Side-chain replacements in a minibinder against an ABC transporter ATPase

The target was an ABC transporter ATPase from a Bacteroidota bacterium, or possibly one domain of it, with this sequence: MTKESIHQNFHPASKIWVYQSSREFTGTETEAIILLGDAFVEQWAAHGSKLKAGFNILYNRFVILIADESQAMASGCSIDSSVGLIRKIEGMFNLNLLDRMQVAYKFGGNILTTHLSDFESKLKEGILNADTIVFNILIQTLGELVNNWELPVKESWHQRLL

The starting design was a 90-residue minibinder: SMSPEQKELMALRKFIMFAPKPYIAEKGMANFLYKMIRRMKVDEELAEEAIKLFIEVFGVKDPKLIEELKRKAKEAVKENEAEKARKALQ

Backbone model:
């Protein structure tokens, strides 16, 4: 499912979960992860009702799970099962998708990740700066993914590290 | 040492054995196999092994379902070959 296809099929208020990988997926890994995610969302349900959900990967690095809660709301059990999918992906491909201390940013035409402490050091040393583009993985809706996902440090929560 | 083809087969075997089964109902098996072959660019030789492993792992015994799985897999391989031919002309 492409970024444009997601926008066409889901309301902007749709809830999202973003999982950032510490490394880039290979093309083969991306295809396999999409196969698993699509199979999961096909049967994903809460309170006996199927969720209107989608699964996508951006930049061979970010796993995006989407639910339009207008028809059925995710439950604690349904959220637990989605985390189970993420852990299976981690185990199958030796990935880290749950590390909240990783910062993704654009540098030299590439997307890199580093530990939060190293990111702060690079900002203070001037290697990175207030105009560096970061990814705000704290977004909660599809509308935010479309409009407020890639931001300069100075316009994101990361500005506190300057 | 393992050839590139042997490495691809091993990766495909690991994927089939350990990843998809919890998420696939019987009604969806043929479509999943089709999508797997298409997305992972599985060629004809690997597809024959993938079908055998898929049937074994999922415990498929119904001859009609086995026939449908083989048909969908062959269809996916044919479409992969057509895509390769089309791109070679660009």
């Amino acid at each position: 499912m492409t970024k444009e296809s997601i926008h066409q099929n889901f309301h902007p208020a749709s809830k999202i979960w973003v999982y950032q990988s510490s490394r880039e997926f290979t093309g083969t890994e991306t295809e396999a992860i999409i196969l698993l995610g699509d199979a999961f969302v096909e049967q994903w349900a809460a309170h006996g009702s199927k969720l209107k959900a989608g699964f996508n990967i951006l930049y061979n690095r970010f796993v995006i799970l989407i639910a339009d809660e207008s028809q059925a709301m995710a439950s604690g059990c349904s959220i637990d099962s989605s985390v189970g999918l993420i852990r299976k992906i981690e185990g199958m491909f030796n990935l880290n998708l749950l590390d909240r201390m990783q910062v993704a940013y654009k540098f030299g035409g590439n997307i890199l990740t580093t530990h939060l402490s190293d990111f702060e050091s690079k900002l203070k040393e001037g290697i990175l700066n207030a105009d560096t583009i970061v990814f705000n993985i704290l977004i909660q809706t599809l509308g935010e993914l479309v409009n407020n996902w890639e931001l300069p440090v100075k316009e994101s929560w990361h500005q506190r590290l300057l | 040492s393992m050839s590139p083809e042997q490495k691809e087969l091993m990766a495909l075997r690991k994927f089939i054995m350990f990843a998809p089964k919890p998420y696939i109902a019987e009604k969806g098996m043929a479509n999943f196999l089709y999508k797997m072959i298409r997305r992972m660019k599985v060629d004809e030789e690997l597809a024959e092994e993938a079908i055998k492993l898929f049937i074994e792992v999922f415990g498929v015994k119904d001859p009609k379902l086995i026939e449908e799985l083989k048909r969908k897999a062959k269809e996916a391989v044919k479409e992969n070959e057509a895509e390769k031919a089309r791109k070679a002309l660009q």

The site was a helical surface of the target where Ala32, Leu35, Leu36, Ala39, Phe40 and Leu85 offered nonpolar contact, alongside the charged Glu31 and Lys88. On the starting binder's first helix, Phe15 lay against target Ala32, Leu35 and Leu36, Ala19 met target Leu36, and Tyr23 rested on target Ala39, Phe40, Leu85 and Lys88. The backbone of binder Phe18 also formed a hydrogen bond with that lysine. On the binder's second helix, Phe32, Met36, Arg39 and Met40 gathered around target Leu35, and Arg39 made a salt bridge to target Glu31.

All structures and binding outcomes here were computed from models of the complex, and none was measured. Each trial was built on and compared with the reference, meaning the best design up to that point.

The first trial, Arg39→Lys, gave a far lower predicted affinity than the starting design. Binder Arg39 had paired with target Glu31 while also leaning on target Leu35, and the variant could not be placed reliably on the target. Lysine kept the positive charge, so the longer reach or broader hydrogen-bonding group of arginine may have been what mattered.

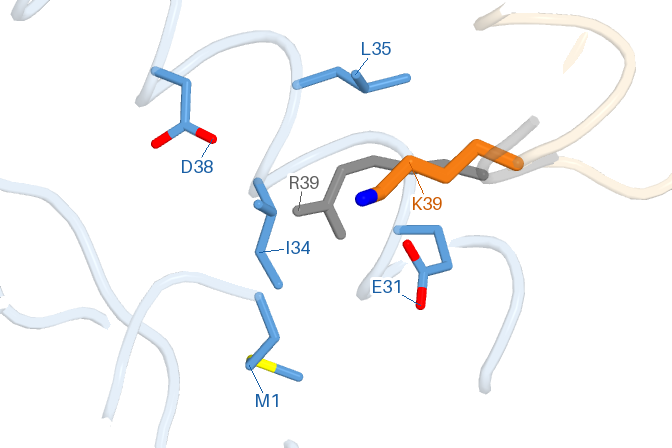
Binder Arg39→Lys near target Glu31, Ile34, Leu35 and Asp38, with the old side chain in gray, the new one in orange and target residues in blue. Throughout, dashed lines are the polar contacts of just the one model drawn; the text counts only contacts that most of the models share.

The Phe32→Tyr replacement seemed to hurt predicted binding badly. Binder Phe32 had covered target Leu35 and Ala39, and with tyrosine no dependable bound arrangement emerged. The only addition was a hydroxyl, which plausibly cost too much to bury against side chains that could offer it no hydrogen bond.

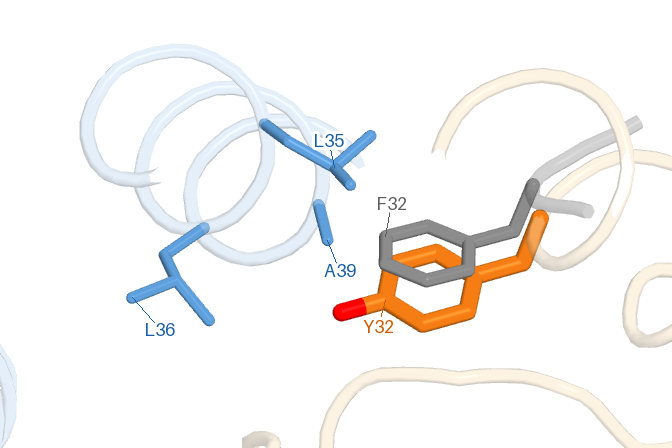
Binder Phe32→Tyr beside target Leu35, Leu36 and Ala39.

Introduced together, Leu9→Asn/Asp43→Asn were an improvement for modeled binding. Neither binder position, 9 in the first helix or 43 in a loop, held a lasting contact with the target before or after. The pair removed a hydrophobic side chain and a negative charge, but the contacts did not explain the gain, and neither replacement could be credited alone. Both were carried into the new reference.

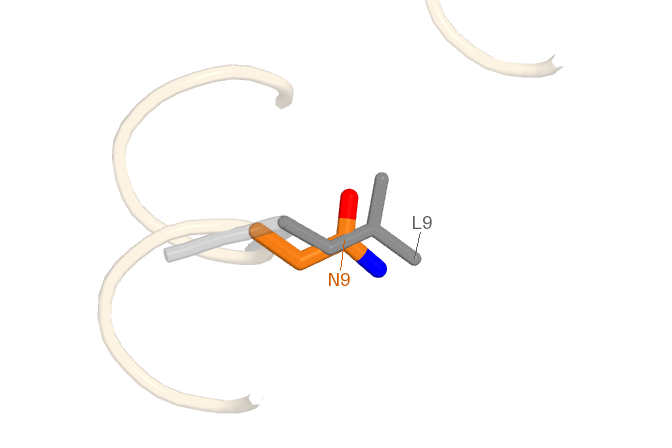
Binder Leu9→Asn, with no target residue near enough to show.

The affinity of the Phe15→Glu/Ile37→Val variant was estimated to be far below that of the reference. Binder Phe15 had lain on target Ala32, Leu35 and Leu36, whereas Ile37 in the binder's second helix had no regular partner on the target. The variant yielded no trustworthy complex. A carboxylate on that nonpolar patch could have been costly, and a smaller residue at 37 could have loosened the binder's fold, but the trial could not separate these effects.

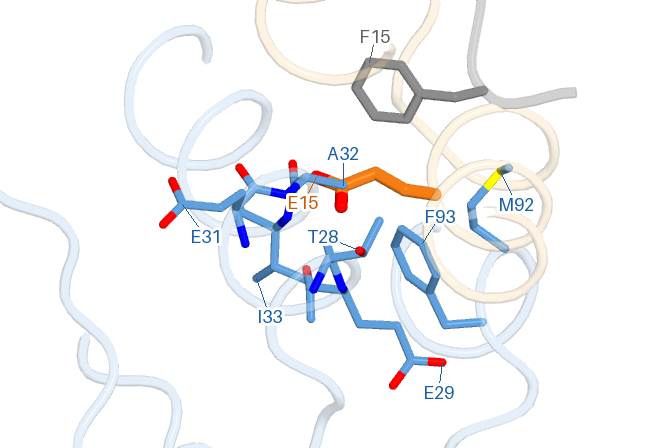
Binder Phe15→Glu, overlaid on the earlier design's pose, near target Thr28, Glu31, Ala32, Met92 and Phe93.

Phe18→Tyr/Tyr23→Phe was predicted to reduce affinity. Binder residue 18 kept its backbone hydrogen bond to target Lys88. Binder Phe23 still touched target Ala39, Phe40, Leu85 and Lys88, and its backbone gained a hydrogen bond to target Gln43. The contacts therefore gave no clear reason for the decline, which could have come from adding a hydroxyl at 18, removing one at 23, or both.

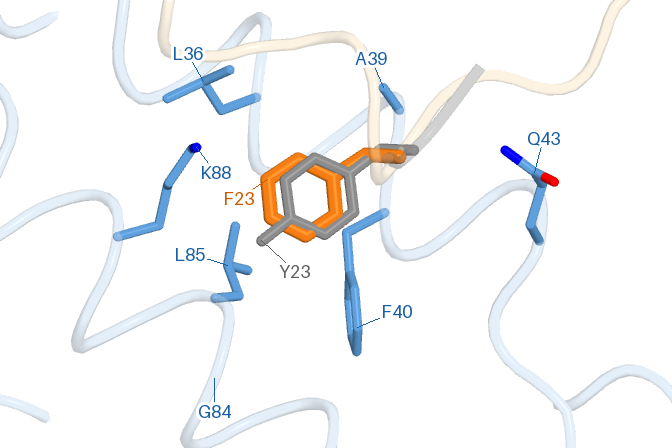
Binder Tyr23→Phe among target Ala39, Phe40, Gln43, Leu85 and Lys88.

With Met29→Gln, computed binding rose. This position in the binder's second helix did not consistently touch the target with either side chain. Glutamine is similar to methionine in size but more polar, so any benefit was presumably indirect, perhaps through the binder's own structure. Gln29 joined Asn9 and Asn43 in the reference.

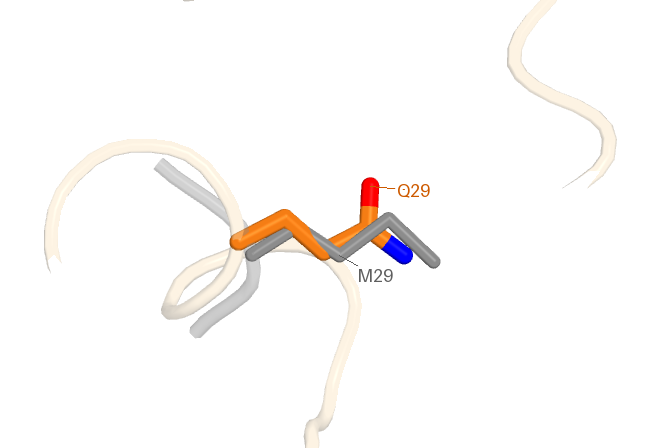
Binder Met29→Gln, with no target residue close by.

Glu8→Lys gave a much lower predicted affinity than the reference. Residue 8, in the binder's first helix, stayed out of regular contact with the target, and the noted difference was an added contact between binder Phe15 and target Met92. That did not account for the loss. Reversing the charge may have upset electrostatics within the binder, whose first helix already carried several basic residues.

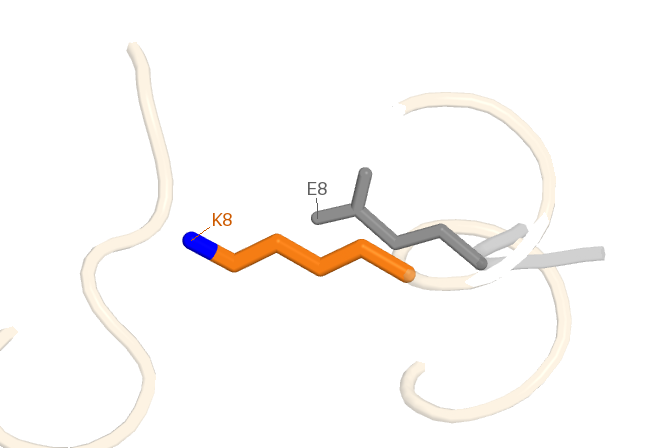
Binder Glu8→Lys, too far from the target for any of its residues to appear.

The Pro20→Ala replacement seemed to help modeled binding. Binder Pro20 had rested against target Leu36, which alanine only grazed, but contacts shifted along the first helix. Binder Leu12 gained target Phe93, binder Ile16 gained target Ala32, and binder Phe15 exchanged target Ala32 for Met92. Binder Lys14, which in the reference had touched target Met92 and hydrogen-bonded to its backbone, lost both interactions. Proline lacks the amide hydrogen that a regular helix needs, so alanine may have let this helix settle differently across the site. Ala20 was kept in the new reference.

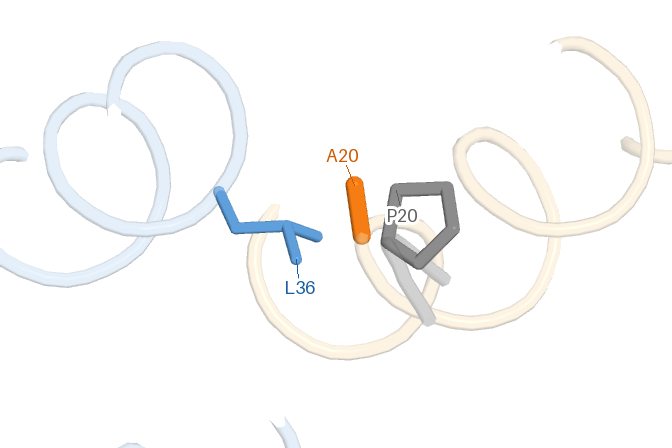
Binder Pro20→Ala next to target Leu36.

Introduced into that design, Ile37→Phe was a large setback for predicted binding. Neither side chain made a persistent contact with the target, so the interface offered no direct explanation. A bulky ring may have disturbed the binder's internal packing, next to its interface residue Met36.

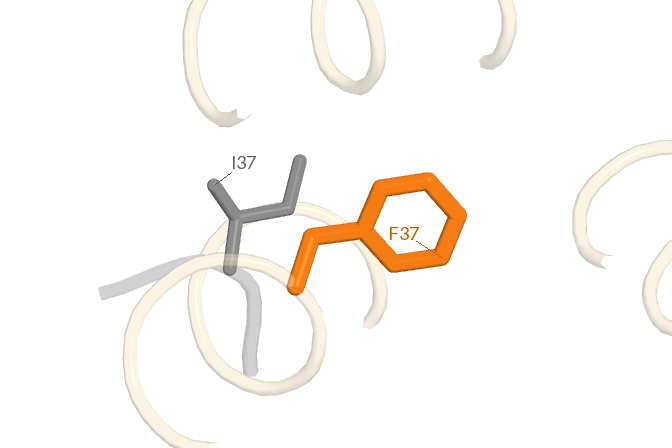
Binder Ile37→Phe, with no target residue within drawing distance.

With Phe15→Glu alone, affinity was estimated to be close to that of the reference. Binder Phe15 by then contacted only target Met92, and glutamate preserved that contact, although binder Ala19 lost target Met92 and binder Ile24 and Phe32 lost target Ala39. The replacement was not adopted. Its mild effect cast suspicion on Ile37→Val in the earlier pair, but did not settle the matter, because position 15 had faced different target residues in that design.

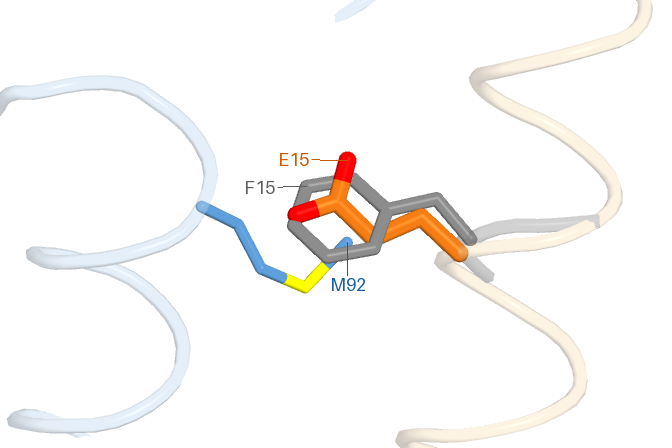
Binder Phe15→Glu beside target Met92.

Phe15→Arg was predicted to be neutral for affinity. Arginine stayed against target Met92 and added a hydrogen bond to its backbone, while binder Ala19 lost contact with that methionine. The new bond brought no evident net benefit, perhaps because water competes well for exposed polar groups, and the reference was unchanged.

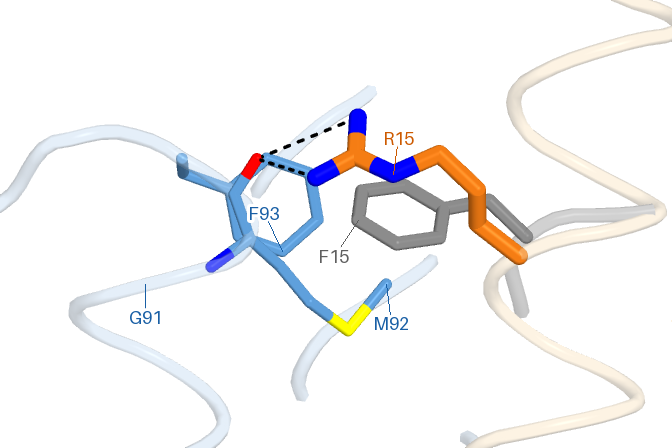
Binder Phe15→Arg near target Gly91, Met92 and Phe93.

Given Phe15→Gln, computed binding stayed level. Glutamine lay against target Met92 as phenylalanine had. Aromatic, acidic, basic and neutral polar residues had now performed similarly, suggesting that in this background a few side-chain carbons were enough to meet the methionine. The reference retained Phe15.

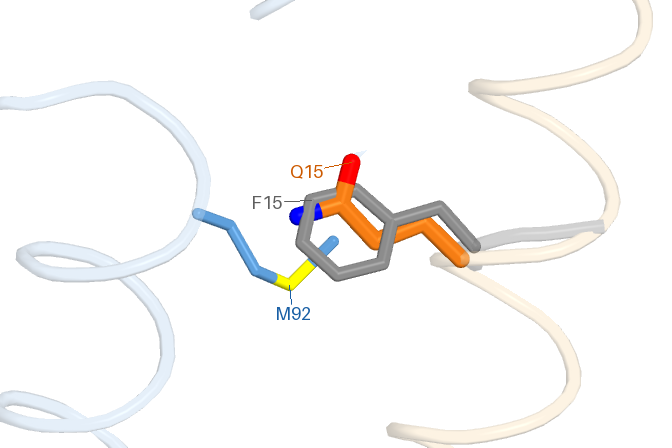
Binder Phe15→Gln alongside target Met92.

Ala20→Phe gave a far lower predicted affinity. Binder Ala20 had only brushed target Leu36, and the phenylalanine variant had no convincing placement on the target. The light contact evidently did not signal a cavity waiting to be filled. Alanine had outperformed both proline and phenylalanine, consistent with a position that needed to be small as well as favorable to a helix.

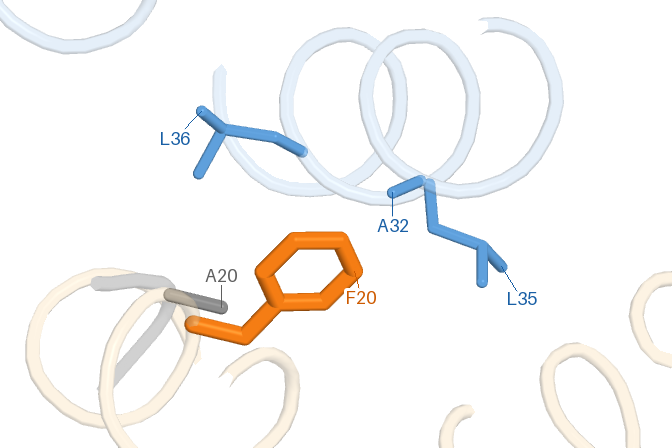
Binder Ala20→Phe near target Ala32, Leu35 and Leu36.

The Tyr23→Ser replacement seemed to hurt modeled binding severely. In the reference, binder Tyr23 lay against target Ala39, Phe40, Gln43 and Leu85 and hydrogen-bonded to target Lys88. With serine, the bound arrangement became uncertain. Serine retained a hydroxyl, but probably could neither cover that surface nor reach the lysine as tyrosine did.

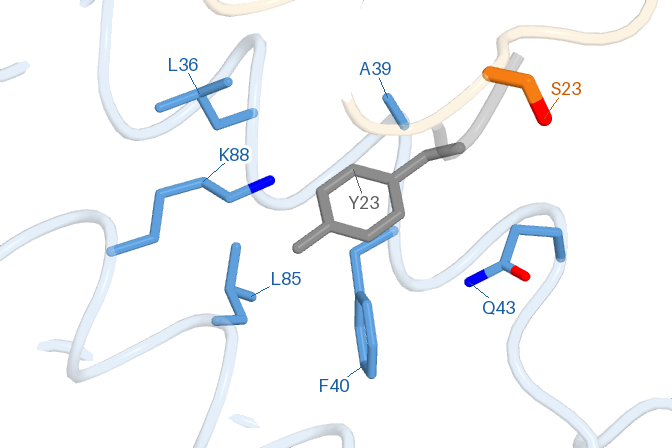
Binder Tyr23→Ser, overlaid on the earlier design's pose, among target Ala39, Phe40, Gln43, Leu85 and Lys88.

Introduced into the binder's first helix, Ile16→Lys was a major setback for predicted binding. Isoleucine had sat against target Ala32 and Leu35, and no reliable complex was obtained with lysine. A likely reason was that a branched hydrocarbon suited this nonpolar patch, whereas a charged amine would have had to shed water without gaining a partner.

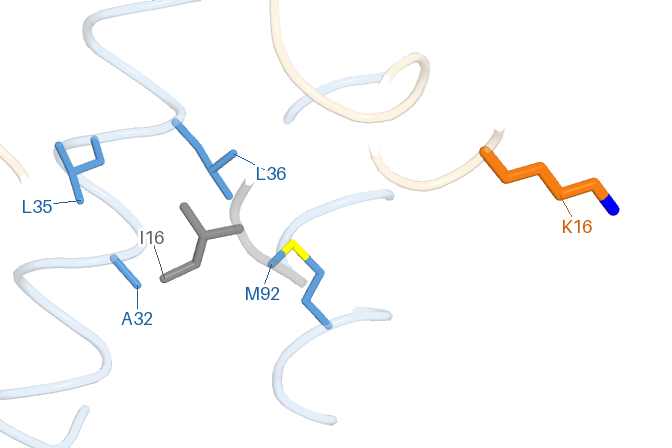
Binder Ile16→Lys, overlaid on the earlier design's pose, near target Ala32, Leu35, Leu36 and Met92.

The Ala19→Leu variant's affinity was estimated to be lower than that of the reference. Binder Ala19 had fitted against target Leu36, Lys88 and Met92, with its backbone hydrogen-bonded to the lysine. Leucine kept target Leu36 and Met92 but lost both interactions with Lys88, while binder Ile16 gained a contact with target Met92. The larger side chain may have held the binder's backbone too far from the lysine.

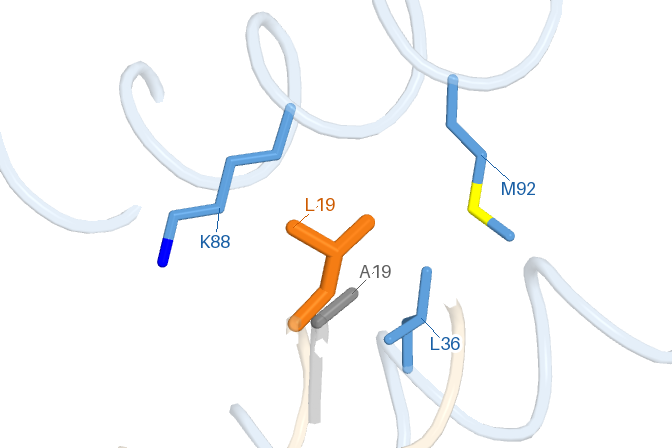
Binder Ala19→Leu among target Leu36, Lys88 and Met92.

The best design overall carried Leu9→Asn/Pro20→Ala/Met29→Gln/Asp43→Asn. It was predicted to bind far better than the starting design, and its interface was modeled with confidence. Its sequence was: SMSPEQKENMALRKFIMFAAKPYIAEKGQANFLYKMIRRMKVNEELAEEAIKLFIEVFGVKDPKLIEELKRKAKEAVKENEAEKARKALQ

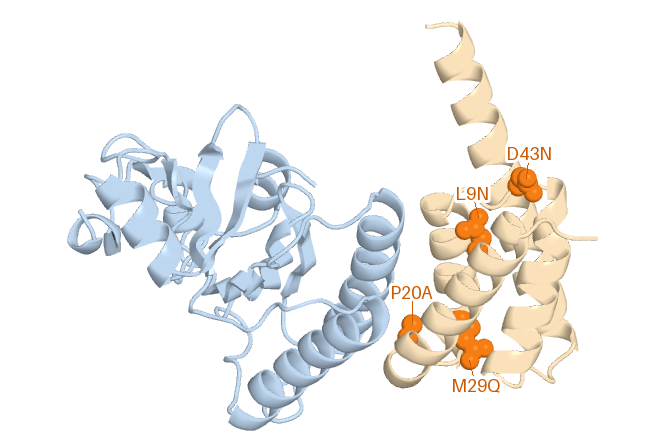
The whole final complex, with the target in pale blue, the binder in pale orange and side chains that differ from the start as orange spheres.

The predictions favored a binder that laid two helices over the target's nonpolar surface and met its charged residues with polar groups. On the first helix, that meant a hydrophobic Ile16 against target Ala32 and Leu35, and an aromatic Tyr23 that covered target Ala39, Phe40 and Leu85 while reaching Lys88. Alanine was preferred at binder position 19, where the backbone bonded to target Lys88, and at 20, beside target Leu36. Binder position 15 tolerated varied chemistry once Ala20 was present. On the second helix, the models favored the nonpolar ring of Phe32 over target Leu35 and Ala39, and Arg39 for the salt bridge to target Glu31. Binder Leu12, Ile24, Met36 and Met40 supplied further nonpolar contacts but were never varied.

The predictions argued against extra bulk at binder positions 19 and 20, lysine at 16 or 39, serine at 23 and a hydroxyl on the ring at 32. Away from the interface, they favored keeping binder Glu8 and Ile37, along with Gln29 and the Asn9/Asn43 pair, for reasons the contacts did not reveal.